# Substitutions at a nanobody interface with a Longimonas thioesterase

The starting design is a 112-residue nanobody that sits against a thioesterase from Longimonas, using its framework as well as all three CDR loops. The structures and outcomes described here all come from computation, and none has been measured.

Target sequence: MPRTRIAIPDDAAVMHTATLPVRWGDMDAFRHVNNTKFFRYFEQTRVEWLRTLPGASMEGEVGPVVAHTACAFKQPLRHPATVRVELLSGVPGRSSIETYYRITTEAAPDTVVARGSASIVWIDFATGRPVALPDAMREALPA

Starting nanobody: EVQLVESGGGLVQAGGSLRLSCVASGIDISKSVMAWYRQPPGNERDWVATIVKKYTNLADSVKGRFTVSRDNAKNTLYLQMNSLEPEDTATYYCWDTRKNIWGQGTLVTVSS

A model of the two together, with the target as the first chain:
Amino acid sequence: MPRTRIAIPDDAAVMHTATLPVRWGDMDAFRHVNNTKFFRYFEQTRVEWLRTLPGASMEGEVGPVVAHTACAFKQPLRHPATVRVELLSGVPGRSSIETYYRITTEAAPDTVVARGSASIVWIDFATGRPVALPDAMREALPA
Amino acid sequence: EVQLVESGGGLVQAGGSLRLSCVASGIDISKSVMAWYRQPPGNERDWVATIVKKYTNLADSVKGRFTVSRDNAKNTLYLQMNSLEPEDTATYYCWDTRKNIWGQGTLVTVSS
Repeated sequence: MPRTRIAIPDDAAVMHTATLPVRWGDMDAFRHVNNTKFFRYFEQTRVEWLRTLPGASMEGEVGPVVAHTACAFKQPLRHPATVRVELLSGVPGRSSIETYYRITTEAAPDTVVARGSASIVWIDFATGRPVALPDAMREALPA
Repeated sequence: EVQLVESGGGLVQAGGSLRLSCVASGIDISKSVMAWYRQPPGNERDWVATIVKKYTNLADSVKGRFTVSRDNAKNTLYLQMNSLEPEDTATYYCWDTRKNIWGQGTLVTVSS
């Protein structure tokens, strides 16, 4: 049996949960949400999360970039639905945060529709170099 | 046995003030990342405020009107709400993000 490509660490903590409507236009001709739209659900959840963090997004000169992202699709998703996206994270690196995503629906909260991951690196936009996470942000992340 | 218990909600006229409390038992919140969320009637839960150690952050919709604070000796999280508007009507929840524990909520109704 092939192993799943995305395993959420047991010690990862839920950092944010977003509730997002599935739009009719998210579906493709086969009447399921196109797999590319799941990355949009991850991004929306991540942006909402980052806005809650002390010290995040306060400076326009430094900020997060996604270095890697992936999704494992478990169940088809169709309109109408409301997705519930949990964002989880573990202990951060000096300049990086590993994020994980678990998608369910309001109608079936115990059934995983998709899992995802994204590696986030804080960079100085002028130099392109990684920078340390702000102290306030690091304190809001798992230790 | 581990609980967060919110209190201080009620009916208030627009322009008024309320102070919400979230008392923790069975866990120590002094170094945790604590948050306030609210759920307006018929709507999804929205972020209001975050506090960790000395750092705080507030949603744009409440900046200048709400303040989040914590009394570590009392193991209690506070949300001071001033200049309340009808749009602030919601059930308010506290959340210990580290333990993934939510309180039961306290209802705030702001009448015009």

Numbering is sequential along each chain and follows no antibody scheme. CDR2 spans two target segments, Arg51 to Pro54 and the helical stretch from Ala136 to Ala140, helped by the nanobody's Trp47 and Val33. CDR3 reaches the target's strand at Val14 and Met15, and its backbone at Glu139 and Leu141.

Each variant is built on and compared with the reference, the best design so far.

## Y55V

In CDR2, Tyr55 rests against target Pro54 and Ala136. With valine here, computed binding goes down sharply. No reliable pose emerges, but a short, branched side chain probably cannot bridge the two segments.

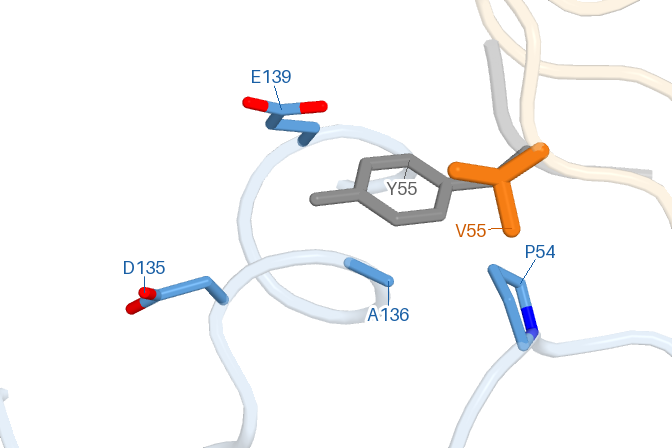
Y55V near target Pro54, Asp135, Ala136 and Glu139, with the old side chain gray, the new one orange and target residues blue. Each close-up shows one of several predicted models, with close polar atoms joined by dashes; a bond that most other predictions lack is treated as absent in the text.

## T50N

The nanobody's Thr50 hydrogen-bonds to the backbone of target Thr52. Asparagine is predicted to be very damaging, and the variant cannot be placed with confidence. Polarity alone seems insufficient, so threonine's size and geometry may matter.

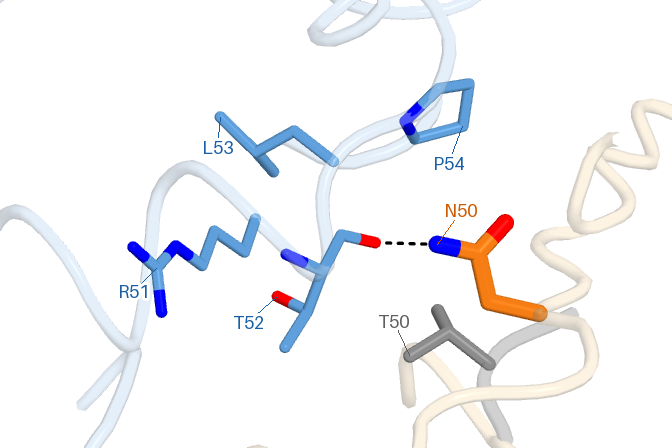
T50N beside target Arg51 to Pro54.

## N100W

Asn100 in CDR3 lies against target Val14. The tryptophan variant ranks about level and is not kept. The ring meets target Thr17 instead, a gain perhaps offset by lost hydrogen bonds from nanobody Tyr37 to target His16 and from nanobody Arg98 to the target Glu139 backbone.

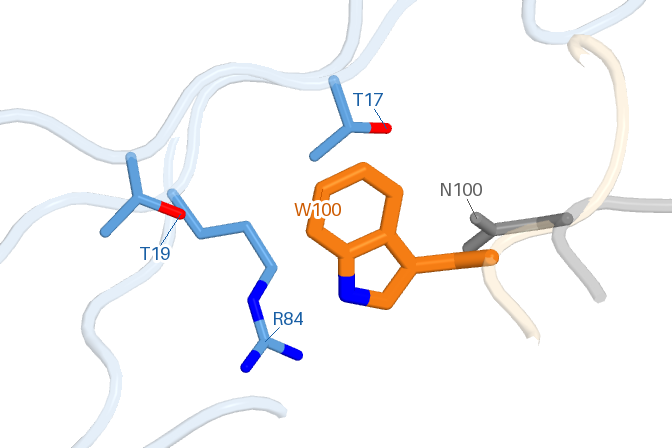
N100W near target Thr17, Thr19 and Arg84, with the old binder laid onto the new pose.

## K53I

Lys53 in CDR2 packs against target Glu139 and forms a salt bridge with it. Isoleucine makes a far poorer predicted binder, with no dependable pose. Losing both reach and positive charge beside a carboxylate is a plausible cause.

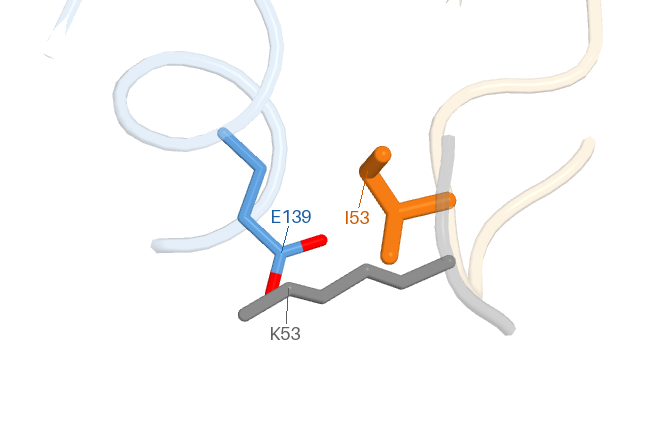
K53I beside target Glu139.

## N100Q

Glutamine lengthens nanobody Asn100, which touches target Val14, by one methylene. Computed binding goes up, and this variant becomes the reference. Gln100 keeps that contact and adds a hydrogen bond to target Thr17, although nanobody Tyr37 loses its bond to target His16. The longer amide probably reaches the strand's polar groups more easily.

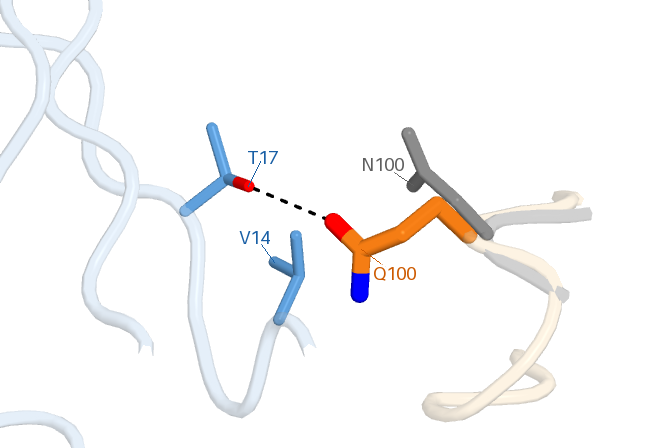
N100Q near target Val14 and Thr17, with the old binder laid onto the new pose.

## T97E

In the reference, CDR3's Thr97 sits against target Met15. Glutamate is expected to reduce affinity. It retains the contact, so the cost may lie in partly burying a charge beside a nonpolar side chain.

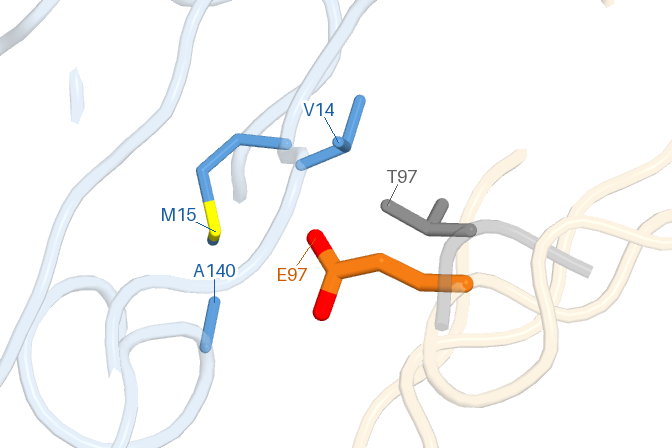
T97E among target Val14, Met15 and Ala140.

## T97H

Histidine replaces the same threonine next to target Met15, and the variant ranks lower. His97 touches that methionine and bonds to its backbone, while nanobody Val52 loses contact with target Pro54. A rigid polar ring may fit awkwardly despite the added bond.

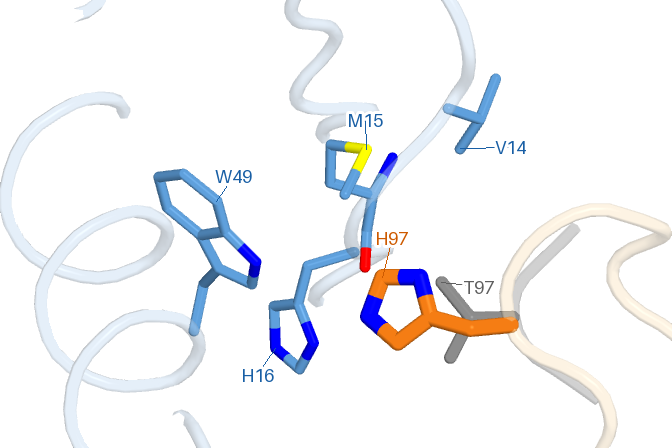
T97H with target Val14, Met15, His16 and Trp49.

## T56V

Thr56 in CDR2 only grazes target Pro54. Valine is predicted to be tolerated, but is not carried forward. It stays just as peripheral, which likely explains the indifference, even though nanobody Val52 slips away from the same proline.

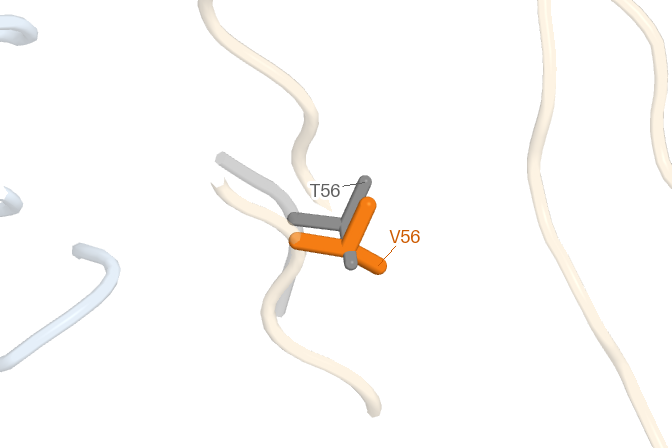
T56V, with no target residue close enough to draw.

## T97M

Methionine takes the place of nanobody Thr97 against target Met15. The substitution is predicted to be advantageous and joins N100Q in the reference. Met97 keeps the contact and extends to target Trp49 and Leu53. A flexible, nonpolar chain apparently suits this hydrophobic patch better than glutamate or histidine does.

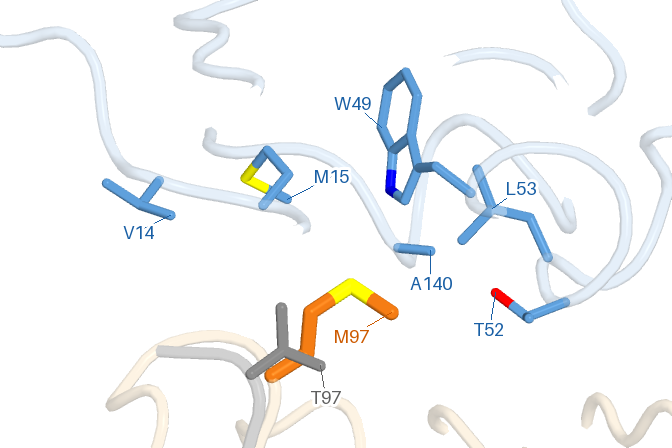
T97M with target residues including Met15, Trp49 and Leu53.

## L58Y + R98W + K99R

The nanobody's Arg98 hydrogen-bonds to the backbone of target Glu139, Ala140 and Leu141, whereas its Leu58 and Lys99 make no lasting contact. Together the three substitutions are expected to enhance affinity, and all enter the reference.

Trp98 lies across target Met15, Ala140, Leu141 and Pro142, keeping a backbone bond to Ala140, and nanobody Asn57 gains packing against target Thr52. The new Tyr58 and Arg99 find no steady partner. Nonpolar burial of the indole is an attractive explanation, but no variant isolates R98W.

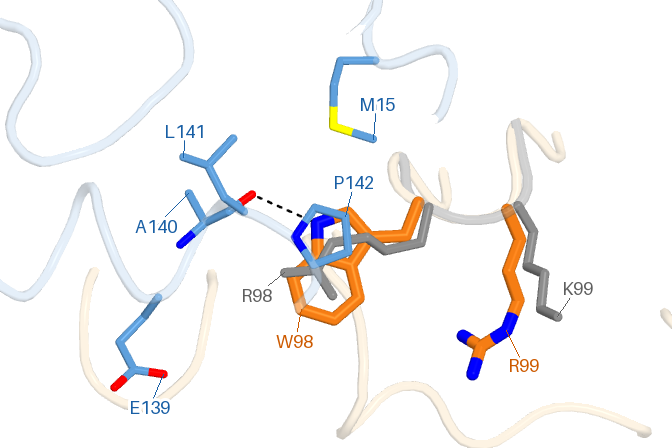
R98W and K99R near target Met15 and Glu139 to Pro142.

## T50L

Leucine removes the hydroxyl of nanobody Thr50, which bonds to the target Thr52 backbone. This variant ranks far lower. Leu50 touches target Pro54 instead, and framework Glu44 gains contact with target Thr19, but nanobody Val52, Tyr55 and Asn57 lose packing against target Pro54, Asp135 and Leu53, respectively. The larger side chain probably unsettles CDR2 as well as forfeiting the bond.

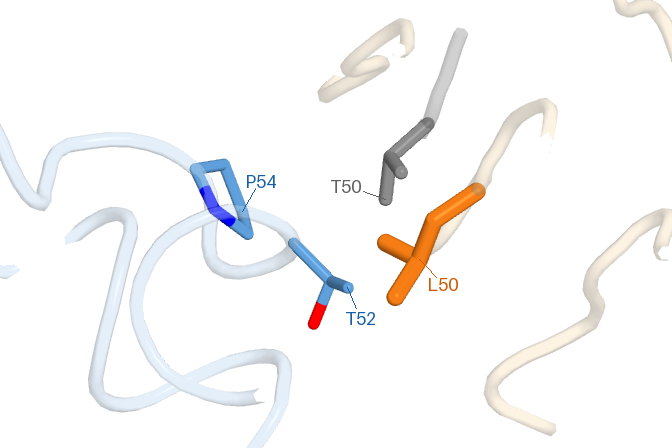
T50L beside target Thr52 and Pro54.

## T50G + K53A + W98T

Three nanobody side chains shrink: Thr50, bonded to target Thr52; Lys53, against target Glu139; and Trp98, covering target Met15 and Ala140 to Pro142. Computed binding drops steeply, leaving no trustworthy pose. Several supports presumably go at once, and their contributions cannot be separated.

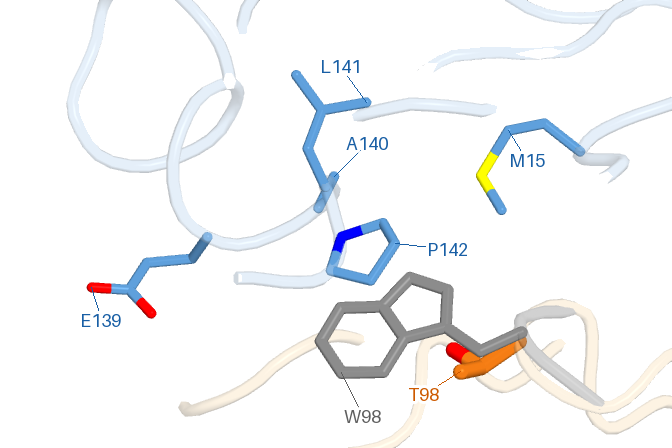
W98T near target Met15 and Glu139 to Pro142, with the variant laid onto the earlier pose.

## Y55W

The nanobody's Tyr55 now touches target Pro54, Asp135 and Ala136. Tryptophan leaves computed binding essentially unchanged, so tyrosine stays. The larger ring preserves these contacts and adds target Glu139, suggesting room for bulk but little reward for it.

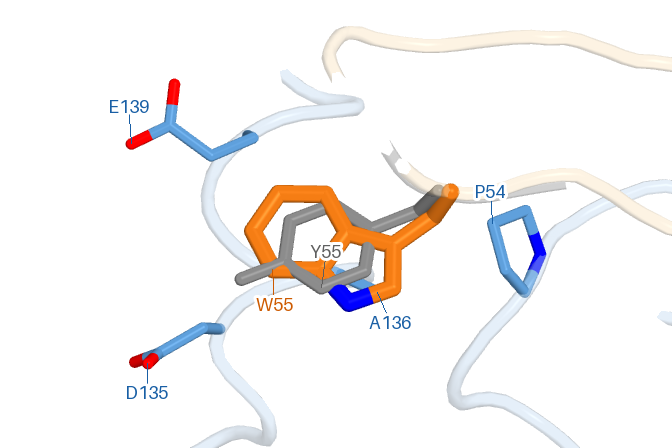
Y55W among target Pro54, Asp135, Ala136 and Glu139.

## Y55M

Methionine replaces the same tyrosine between target Pro54 and the Asp135 helix. It is predicted to be tolerated, and the reference stands. Met55 touches the same residues as tryptophan does, while nanobody Asn57 and Trp98 lose packing against target Thr52 and Met15, respectively. Set beside valine, tested in the starting design, this suggests that reach matters more than aromaticity.

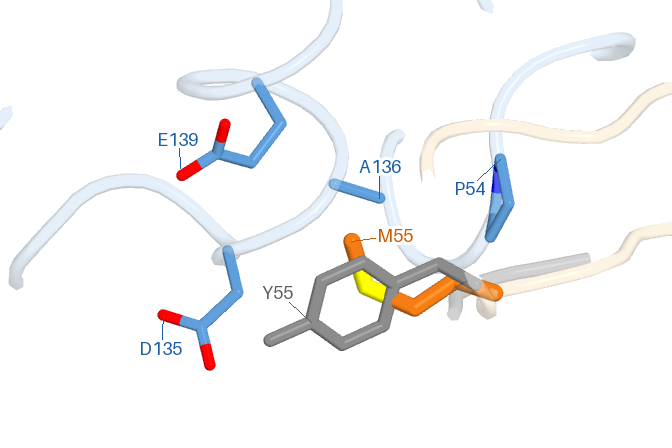
Y55M among target Pro54, Asp135, Ala136 and Glu139.

## K53R + N57I + W98L

The nanobody's Asn57 bonds to the backbone of target Arg51 and Leu53, its Lys53 meets target Glu139, and its Trp98 covers the patch around target Leu141. Changing all three gives a much poorer predicted binder whose placement is uncertain. Isoleucine cannot form side-chain hydrogen bonds and leucine offers less surface than tryptophan, but any of the three substitutions could contribute.

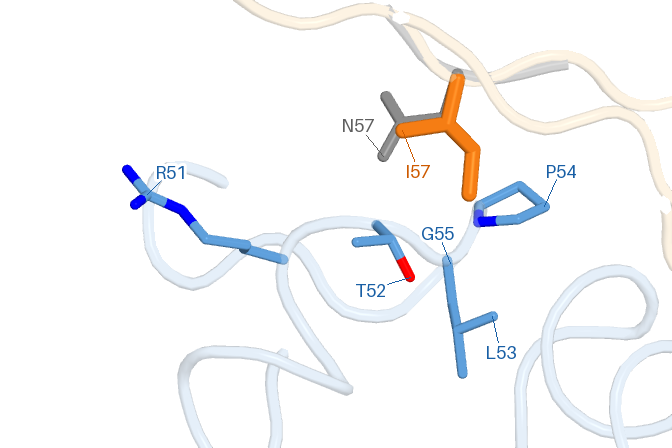
N57I beside target Arg51 to Gly55, with the variant laid onto the earlier pose.

## V33T + N57M + Q100W

Val33 in CDR1 touches target Ala140. Nanobody Asn57 holds the target backbone at Arg51 and Leu53, and nanobody Gln100 now holds it at Val14 and Met15. The combination is expected to reduce affinity greatly, and no convincing pose results. Losing both amides may be responsible, though the individual effects are unresolved.

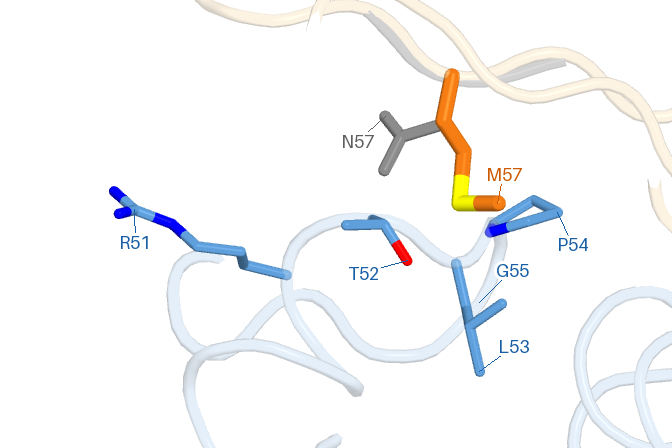
N57M beside target Arg51 to Gly55, with the variant laid onto the earlier pose.

## W98D

Aspartate replaces nanobody Trp98, which spans target Met15 and Ala140 to Pro142. The change is predicted to be severely damaging. Asp98 has no persistent contact, and nanobody Tyr55, Asn57 and Met97 lose packing against target Asp135, Thr52 and Trp49, respectively. A short carboxylate seems ill suited to nonpolar side chains and backbone carbonyls, whereas tryptophan and arginine both offer reach and a hydrogen-bond donor.

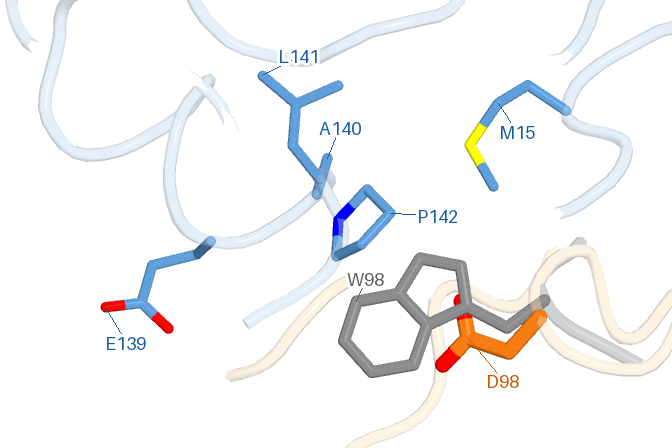
W98D near target Met15 and Glu139 to Pro142.

## L58Y + T97M + R98W + K99R + N100Q

The best design overall carries these five substitutions. It ranks far higher than the start, and its interface is confidently predicted.

Final nanobody: EVQLVESGGGLVQAGGSLRLSCVASGIDISKSVMAWYRQPPGNERDWVATIVKKYTNYADSVKGRFTVSRDNAKNTLYLQMNSLEPEDTATYYCWDMWRQIWGQGTLVTVSS

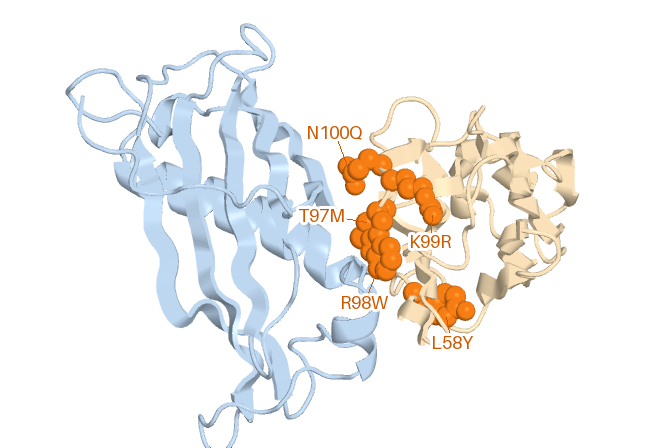
The final complex, with the target pale blue, the binder pale orange and side chains that differ from the start as orange spheres.

## What the predictions favor

In CDR2, the predictions favor compact polar residues that bond to the target backbone from Arg51 to Leu53: Thr50 and probably Asn57, which is changed only in combinations. They also favor the nanobody's Lys53 beside target Glu139, and a long or aromatic side chain at position 55 to bridge target Pro54 and the neighbouring helix.

In CDR3, they favor a flexible hydrophobe at 97 for target Met15, Trp49 and Leu53, and glutamine at 100 to bond with the target strand. Tryptophan fits position 98, although its gain is seen only alongside L58Y and K99R.

The substitutions to avoid, on these predictions, are larger residues at nanobody position 50, short branched hydrophobes at 53 or 55, glutamate or histidine at 97, and aspartate at 98.